The target is human DDX59, a probable ATP-dependent RNA helicase.

Target sequence: NVRQIILWVEDPAKKKKLFEILNDKKLFKPPVLVFVDCKLGADLLSEAVQKITGLKSISIHSEKSQIERKNILKGLLEGDYEVVVSTGVLGRGLDLISVRLVVNFDMPSSMDEYVHQIGRVGRLGQNGTAITFINNNSKRLFWDIAKRVKPTGSILPPQLLNSP

Starting nanobody, numbered sequentially along the chain: QVQLQESGGGLVQPGSSLRLSCAASGFTFNIMAMHWVRQAPGKGPEWVSSIRGSGGDTNYATSVKGRFSISRDNPSKTLYLQMNSLRPEDSAVYYCARWSYDSRRFASSGPFDYRGQGTQVTVSS

Modelled complex:
Amino acid sequence: NVRQIILWVEDPAKKKKLFEILNDKKLFKPPVLVFVDCKLGADLLSEAVQKITGLKSISIHSEKSQIERKNILKGLLEGDYEVVVSTGVLGRGLDLISVRLVVNFDMPSSMDEYVHQIGRVGRLGQNGTAITFINNNSKRLFWDIAKRVKPTGSILPPQLLNSP
Amino acid sequence: QVQLQESGGGLVQPGSSLRLSCAASGFTFNIMAMHWVRQAPGKGPEWVSSIRGSGGDTNYATSVKGRFSISRDNPSKTLYLQMNSLRPEDSAVYYCARWSYDSRRFASSGPFDYRGQGTQVTVSS
Repeated sequence: NVRQIILWVEDPAKKKKLFEILNDKKLFKPPVLVFVDCKLGADLLSEAVQKITGLKSISIHSEKSQIERKNILKGLLEGDYEVVVSTGVLGRGLDLISVRLVVNFDMPSSMDEYVHQIGRVGRLGQNGTAITFINNNSKRLFWDIAKRVKPTGSILPPQLLNSP
Repeated sequence: QVQLQESGGGLVQPGSSLRLSCAASGFTFNIMAMHWVRQAPGKGPEWVSSIRGSGGDTNYATSVKGRFSISRDNPSKTLYLQMNSLRPEDSAVYYCARWSYDSRRFASSGPFDYRGQGTQVTVSS
């Protein structure tokens, strides 16, 4: 059972919005998975999270070895990391991890990937929240996102609904 | 405009205590991790301590751990550093700092943002 929140966030404002979410006592329930669209972005954003907010953060992506990824996931379960920033490919390797909050910092390029990413929330019967940052870069998916999220009762951004 | 103003330094003997303060304005203080950085003459900056926005989760450089204590008061937008058991090697200008970040999506590294003159701590017998 996943509460899906869609926020209109332009790229320059995404970091500030993420930091606000991570500082919000009602939303921030570590560990938190944050999804981005590229490997360098995962490294840079995880560093920014740690530097800016002070939270323990690390990145996972395909240029990390299988041993490294397993050790990071073990550390996440053991509380060594409060935030993990991942590309979508490695999100499938996270199937066994139960989290209460996922943030799609970047909207994935397909709805199949979106479903996989938000599916990390609420596994093993837990309730959770998936927050997704969207802007015109993902215009091709606006109809599909609206179709999926509107029945849940969540309020959609007017910019998404009013898109030509 | 971001402003940070340090105070509370002075000349003290080894073993003494001092409490540094940093008044902050021009940004949302309570969401930002805050840091103390010090710089001794002829040396580069040295990170000393950090505290997350909520006031929990403090970290210290090994050279000061157990002797220094960082704290913050978010309503007054003030950062503190309690320095106990001071040693001559603690002599430096102390700055409070935050990481700057730019508006680019992923660029995380900016310099520490020091907006005041710092406060001088001198420990000598």

All structures and outcomes are computed rather than measured, with binding changes reflecting how a structure prediction model rates each variant's interface.

What happens when the nanobody receives I31M in CDR1 and A107E in CDR3? The starting design has no reliable placement on the target, so neither old residue has assignable contacts.

Prediction: Computed binding goes up sharply, and this variant becomes the template for further substitutions. M31 rests against target F19 and N23, while E107 touches target L44 and makes a backbone hydrogen bond with K15. Anchoring two loops may settle the complex, though neither substitution can be credited alone.

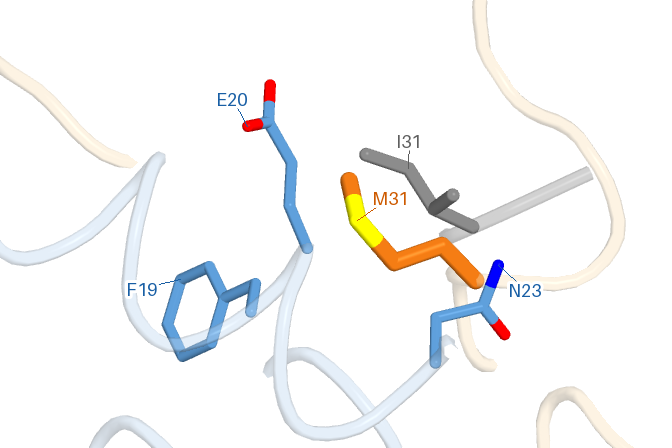
I31M beside target F19, E20 and N23, with the old side chain gray, the new one orange and target residues blue. The close-ups each come from a single predicted structure, whose polar contacts are dashed; the text follows the consensus of the predictions, so the two can differ.

How does the pair F106Q and E107W fare? Binder F106, in CDR3, sits in a pocket of target V36, C38, G41, L44, L45 and F105, and E107 meets target K15 and L44.

Prediction: The calculation strongly disfavors it, and the template stays. No dependable complex emerges. Polar glutamine is probably a poor match for the largely hydrophobic pocket, and tryptophan may be too bulky next door.

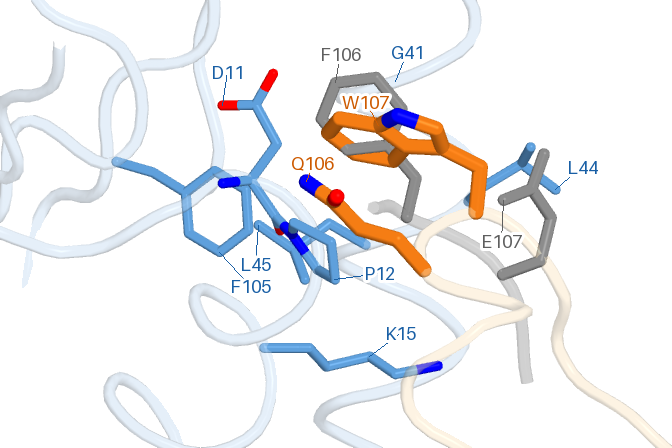
F106Q and E107W near target K15, G41, L44, L45 and F105.

What about M31Q with E107A? Binder M31 lies against target F19 and N23, and E107 reaches target K15 and L44.

Prediction: The pair is predicted to be highly damaging and is dropped. The binder's position becomes uncertain, as in the starting design, which also has A107. In that setting, glutamine at 31 appears no more able than isoleucine to hold the complex together.

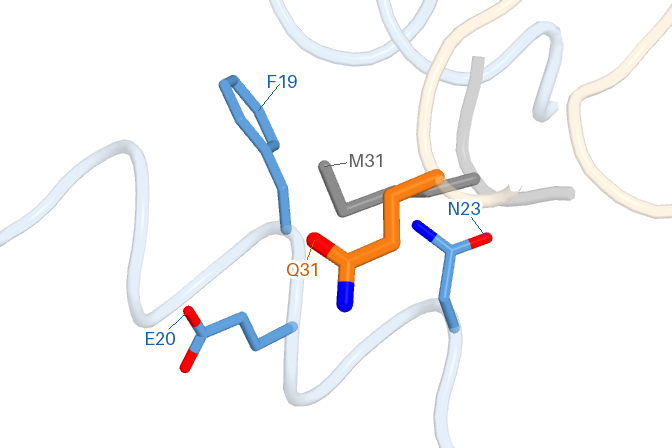
M31Q beside target F19, E20 and N23.

Which way do M32L and F106Y move the design? Binder M32, in CDR1, contacts target I52, and F106 occupies the hydrophobic pocket.

Prediction: They are predicted to be advantageous, and both enter the template. Y106 keeps the pocket contacts and adds hydrogen bonds to target D37 and D106, whereas L32 only grazes target I52 and T53. Binder M31 also reaches target E20, and binder R105 trades packing against target K14 for a salt bridge with D11. The tyrosine hydroxyl is a plausible source of the gain, although this round does not isolate it.

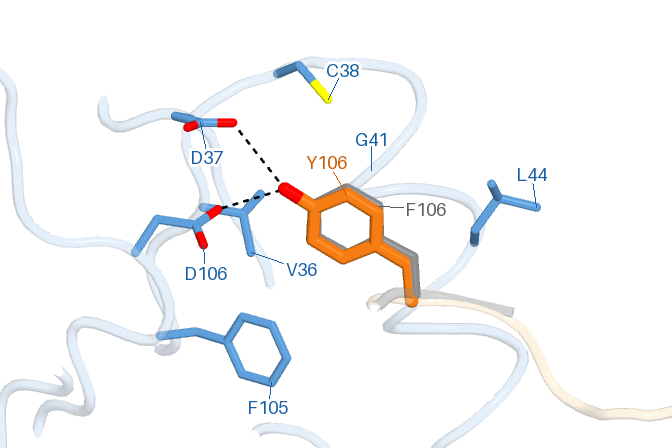
F106Y among target V36, D37, C38, L44, F105 and D106.

What follows from M31K and Y106F? Binder M31 now touches target F19, E20 and N23, and Y106 hydrogen-bonds to the target's pocket aspartates.

Prediction: Computed binding goes down steeply, so the template is kept. The model cannot place this variant with confidence. Phenylalanine lacks the hydroxyl but supports a complex in an earlier template, which suggests that a charged lysine beside target F19 contributes to the loss.

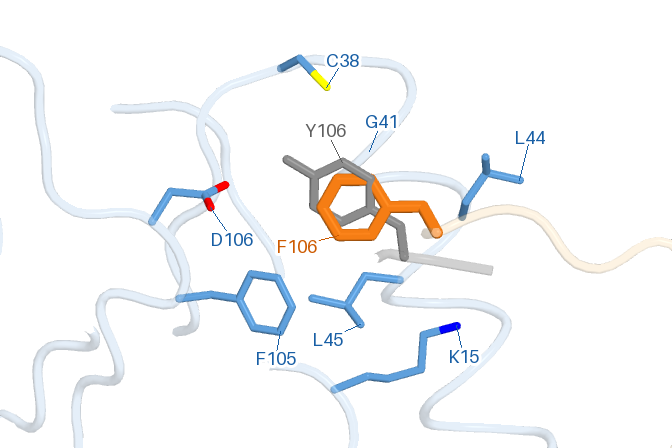
Y106F among target C38, G41, L44, L45, F105 and D106.

How does the complex respond to N30L, Y106I and S108F? Binder N30 hydrogen-bonds to target N23, Y106 fills the pocket, and S108 lies against target A48.

Prediction: The trio is predicted to destabilize the complex greatly and is set aside. There is no trustworthy arrangement to inspect. Lost hydrogen bonds, a missing aromatic ring in the pocket and crowding near target A48 could each matter.

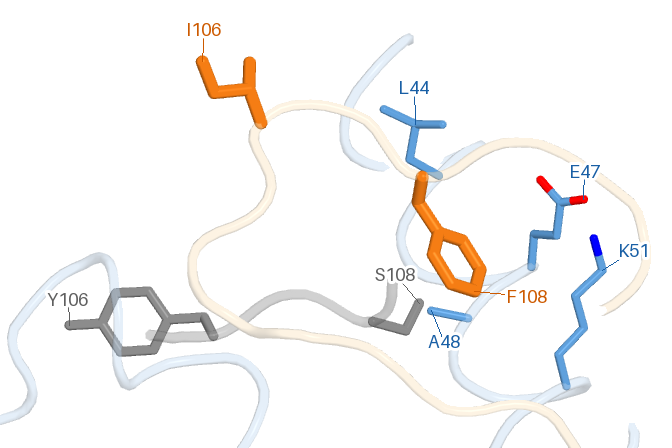
Y106I and S108F near target L44, E47, A48 and K51, with the old binder laid onto the new pose.

What do N30K and A33M do in CDR1? Binder N30 bonds to target N23, and A33 shares a backbone-to-backbone hydrogen bond with target I52.

Prediction: They are predicted to be tolerated, with essentially no change, and the template stays as it is. K30 only brushes target N23, while M33 keeps the backbone bond and touches target G54. Binder W99 gains contact with target I52, but CDR2 loses contacts with target T53 and G54. Gains and losses may roughly cancel.

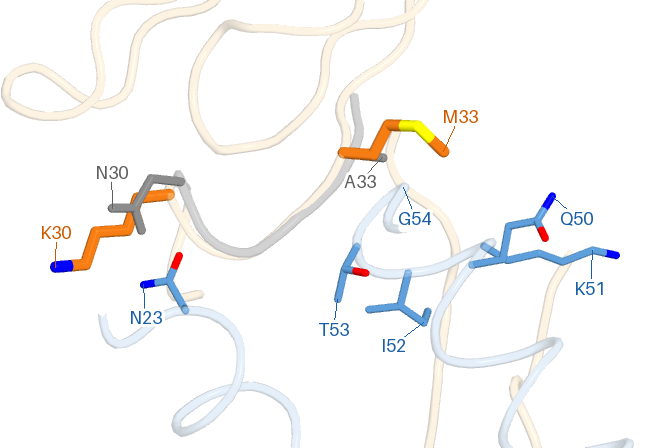
A33M and N30K near target N23, I52, T53 and G54.

Where do A33T, S100M and R105Y lead? Binder A33 bonds to the backbone of target I52, which S100 skims. Binder R105 forms salt bridges with target D11, D37 and D106, close to the like-charged K14.

Prediction: This set is heavily disfavored by the calculation and is not kept. The binder has no convincing placement. Removing a positive charge from a cluster of aspartates is a likely cost, though the other substitutions may share the blame.

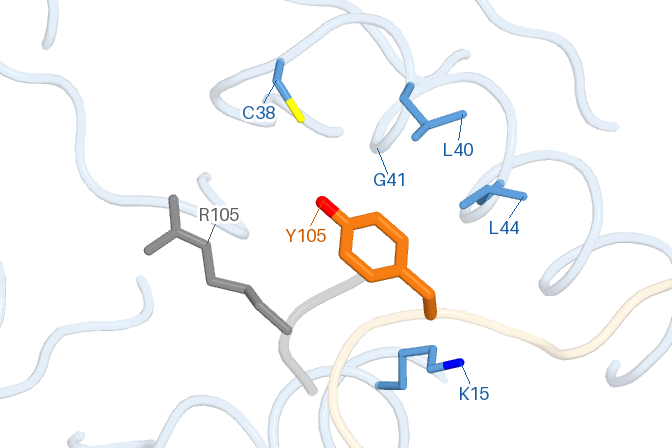
R105Y near target K15, C38, L40 and L44, with the old binder superimposed on the new pose.

What if Y106F comes with E107V? Binder Y106 bonds to target D37 and D106 from the pocket, and E107 contacts target K15 and L44.

Prediction: A large drop in computed binding leaves the template unchanged. The binding geometry is unresolved, as in every variant lacking E107. That pattern suggests glutamate matters here, but it never changes alone, and its modest contacts do not explain the preference.

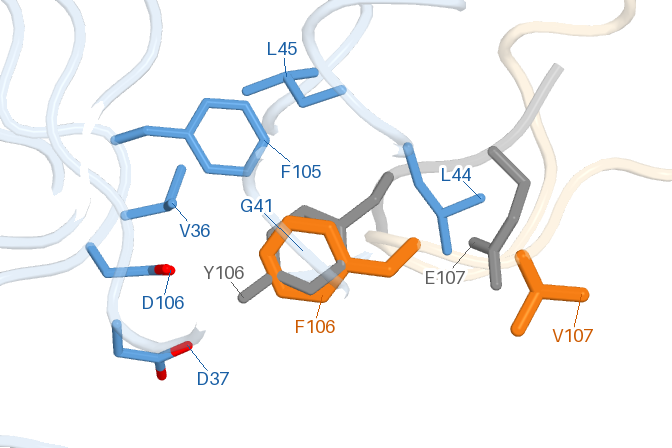
Y106F and E107V among target D37, L44, L45, F105 and D106.

How do W99Y, S100G and R104G play out in CDR3? Binder W99 leans on target K51, S100 lightly touches target I52, and R104 has a backbone hydrogen bond with target K15.

Prediction: Together they are predicted to stabilize the complex greatly, and all three join the template. Y99 contacts both target K51 and I52, while the glycines keep their predecessors' contacts. Binder Y101 and S103 gain backbone hydrogen bonds with target K15 as binder D102 loses its hydrogen bond and salt bridge there. Y101 also reaches target K16. Glycine's flexibility may let the loop fit more closely, but the individual contributions are unknown.

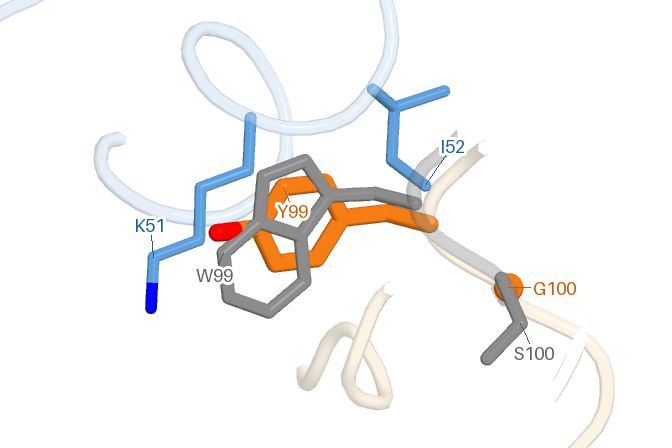
W99Y and S100G beside target K51 and I52.

What is the effect of Y101V and Y106W? Binder Y101 spans target K15, K16, F19 and I52, and Y106 sits hydrogen-bonded in the pocket.

Prediction: The calculation strongly disfavors the pair, so both tyrosines stay. V101 scarcely reaches target I52, and W106 meets target C38, L40 and L44 without bonding to the aspartates. Valine seems too small for its surface and tryptophan too large for the pocket.

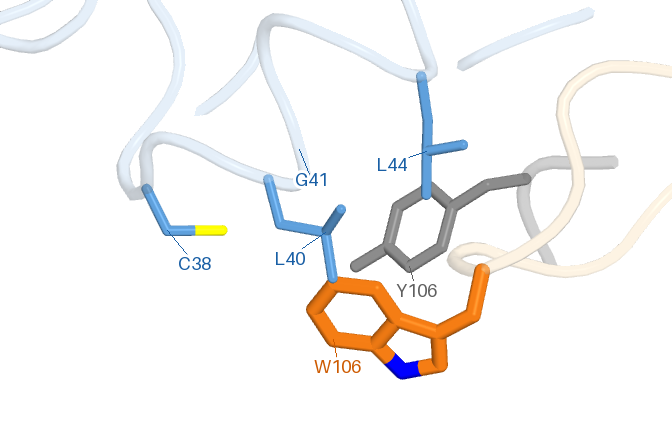
Y106W near target C38, L40, G41 and L44, with the old binder overlaid on the new pose.

How do M31N, R105N and Y106L compare with the template? Binder M31 covers target F19, E20 and N23, while R105 and the pocket residue Y106 both engage target D37 and D106.

Prediction: They are predicted to be severely damaging, and none is retained. N31 touches only target N23, N105 grazes target K15, and L106 keeps just target G41, L44 and F105. The shorter side chains probably give up too much packing and polar pairing.

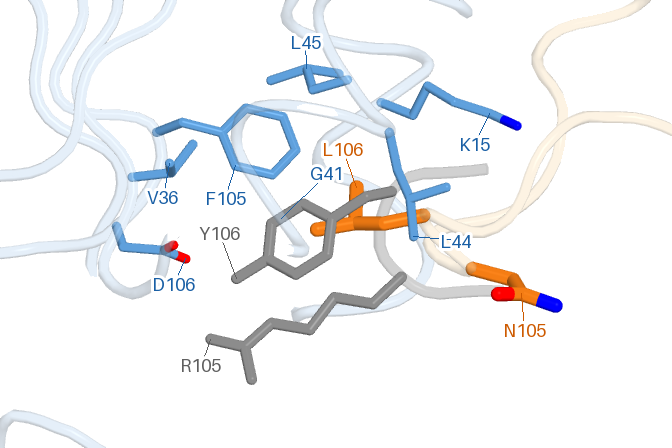
Y106L and R105N among target K15, G41, L44, F105 and D106.

What comes of Y99W, G100S and Y106H? Binder Y99 contacts target K51 and I52, G100 skims target I52, and Y106 fills the pocket.

Prediction: Computed binding falls a long way, and the template holds. W99 and S100 make much the same contacts as the residues they replace. H106 touches target G41, L45 and F105 and bonds to the L45 backbone, but misses the aspartates. CDR1 loses contacts too. A smaller ring and a less flexible loop may both contribute.

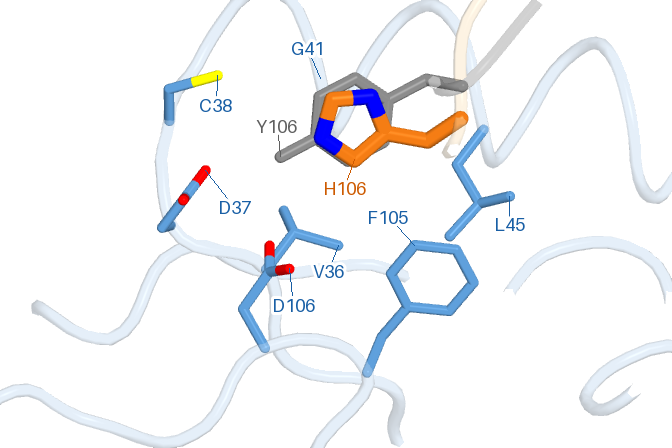
Y106H among target D37, G41, L45, F105 and D106.

And if Y99W and G100S accompany M31Q? Binder Y99 lies on target K51 and I52, G100 brushes I52, and M31 meets target F19, E20 and N23.

Prediction: This combination is predicted to destabilize the complex substantially and is discarded. Q31 keeps only target E20, W99 keeps only target K51, and S100 still grazes target I52. Binder Y101 also loses its hydrogen bond with target K15. Reduced hydrophobic packing in both loops is a reasonable explanation.

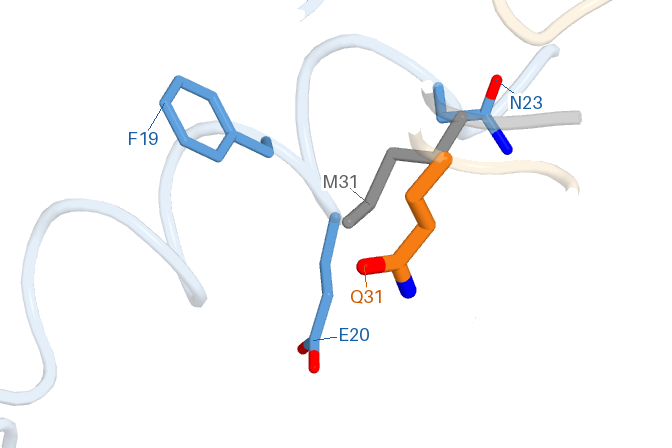
M31Q next to target F19, E20 and N23.

The best design by prediction, far ahead of the start, carries I31M, M32L, W99Y, S100G, R104G, F106Y and A107E: QVQLQESGGGLVQPGSSLRLSCAASGFTFNMLAMHWVRQAPGKGPEWVSSIRGSGGDTNYATSVKGRFSISRDNPSKTLYLQMNSLRPEDSAVYYCARYGYDSGRYESSGPFDYRGQGTQVTVSS

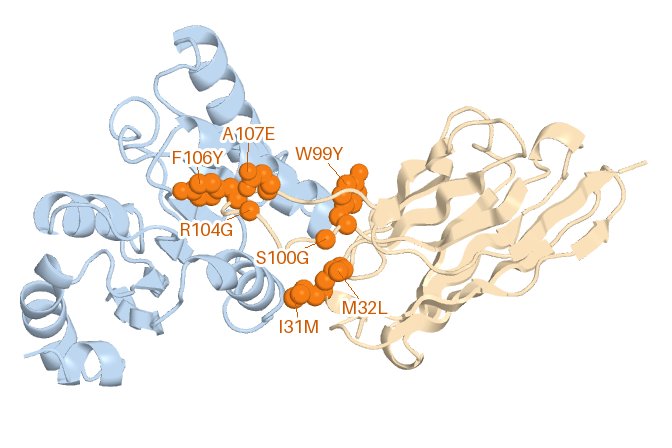
The whole final complex, with the target pale blue, the binder pale orange and side chains that differ from the start as orange spheres.

Against DDX59, the predictions favor an interface led by CDR3. Tyrosine suits binder position 106, filling the hydrophobic pocket while reaching target D37 and D106. It is flanked by arginine at 105, which pairs with those aspartates, and glutamate at 107. Tyrosines at 99 and 101 cover target I52, and glycines at 100 and 104 may help the loop form its backbone bonds with target K15.

In CDR1, the calculation prefers methionine at 31 against target F19 and tolerates the paired substitutions at 30 and 33. Binder A33 and G53 bond to the target backbone at I52 and T53, and binder R52 forms a salt bridge with target E82.

The disfavored variants carry polar or charged residues at 31, valine at 101, neutral residues at 105, replacements for tyrosine at 106, or replacements for glutamate at 107. Because these substitutions always come in combinations, each is a likely liability rather than an isolated cause.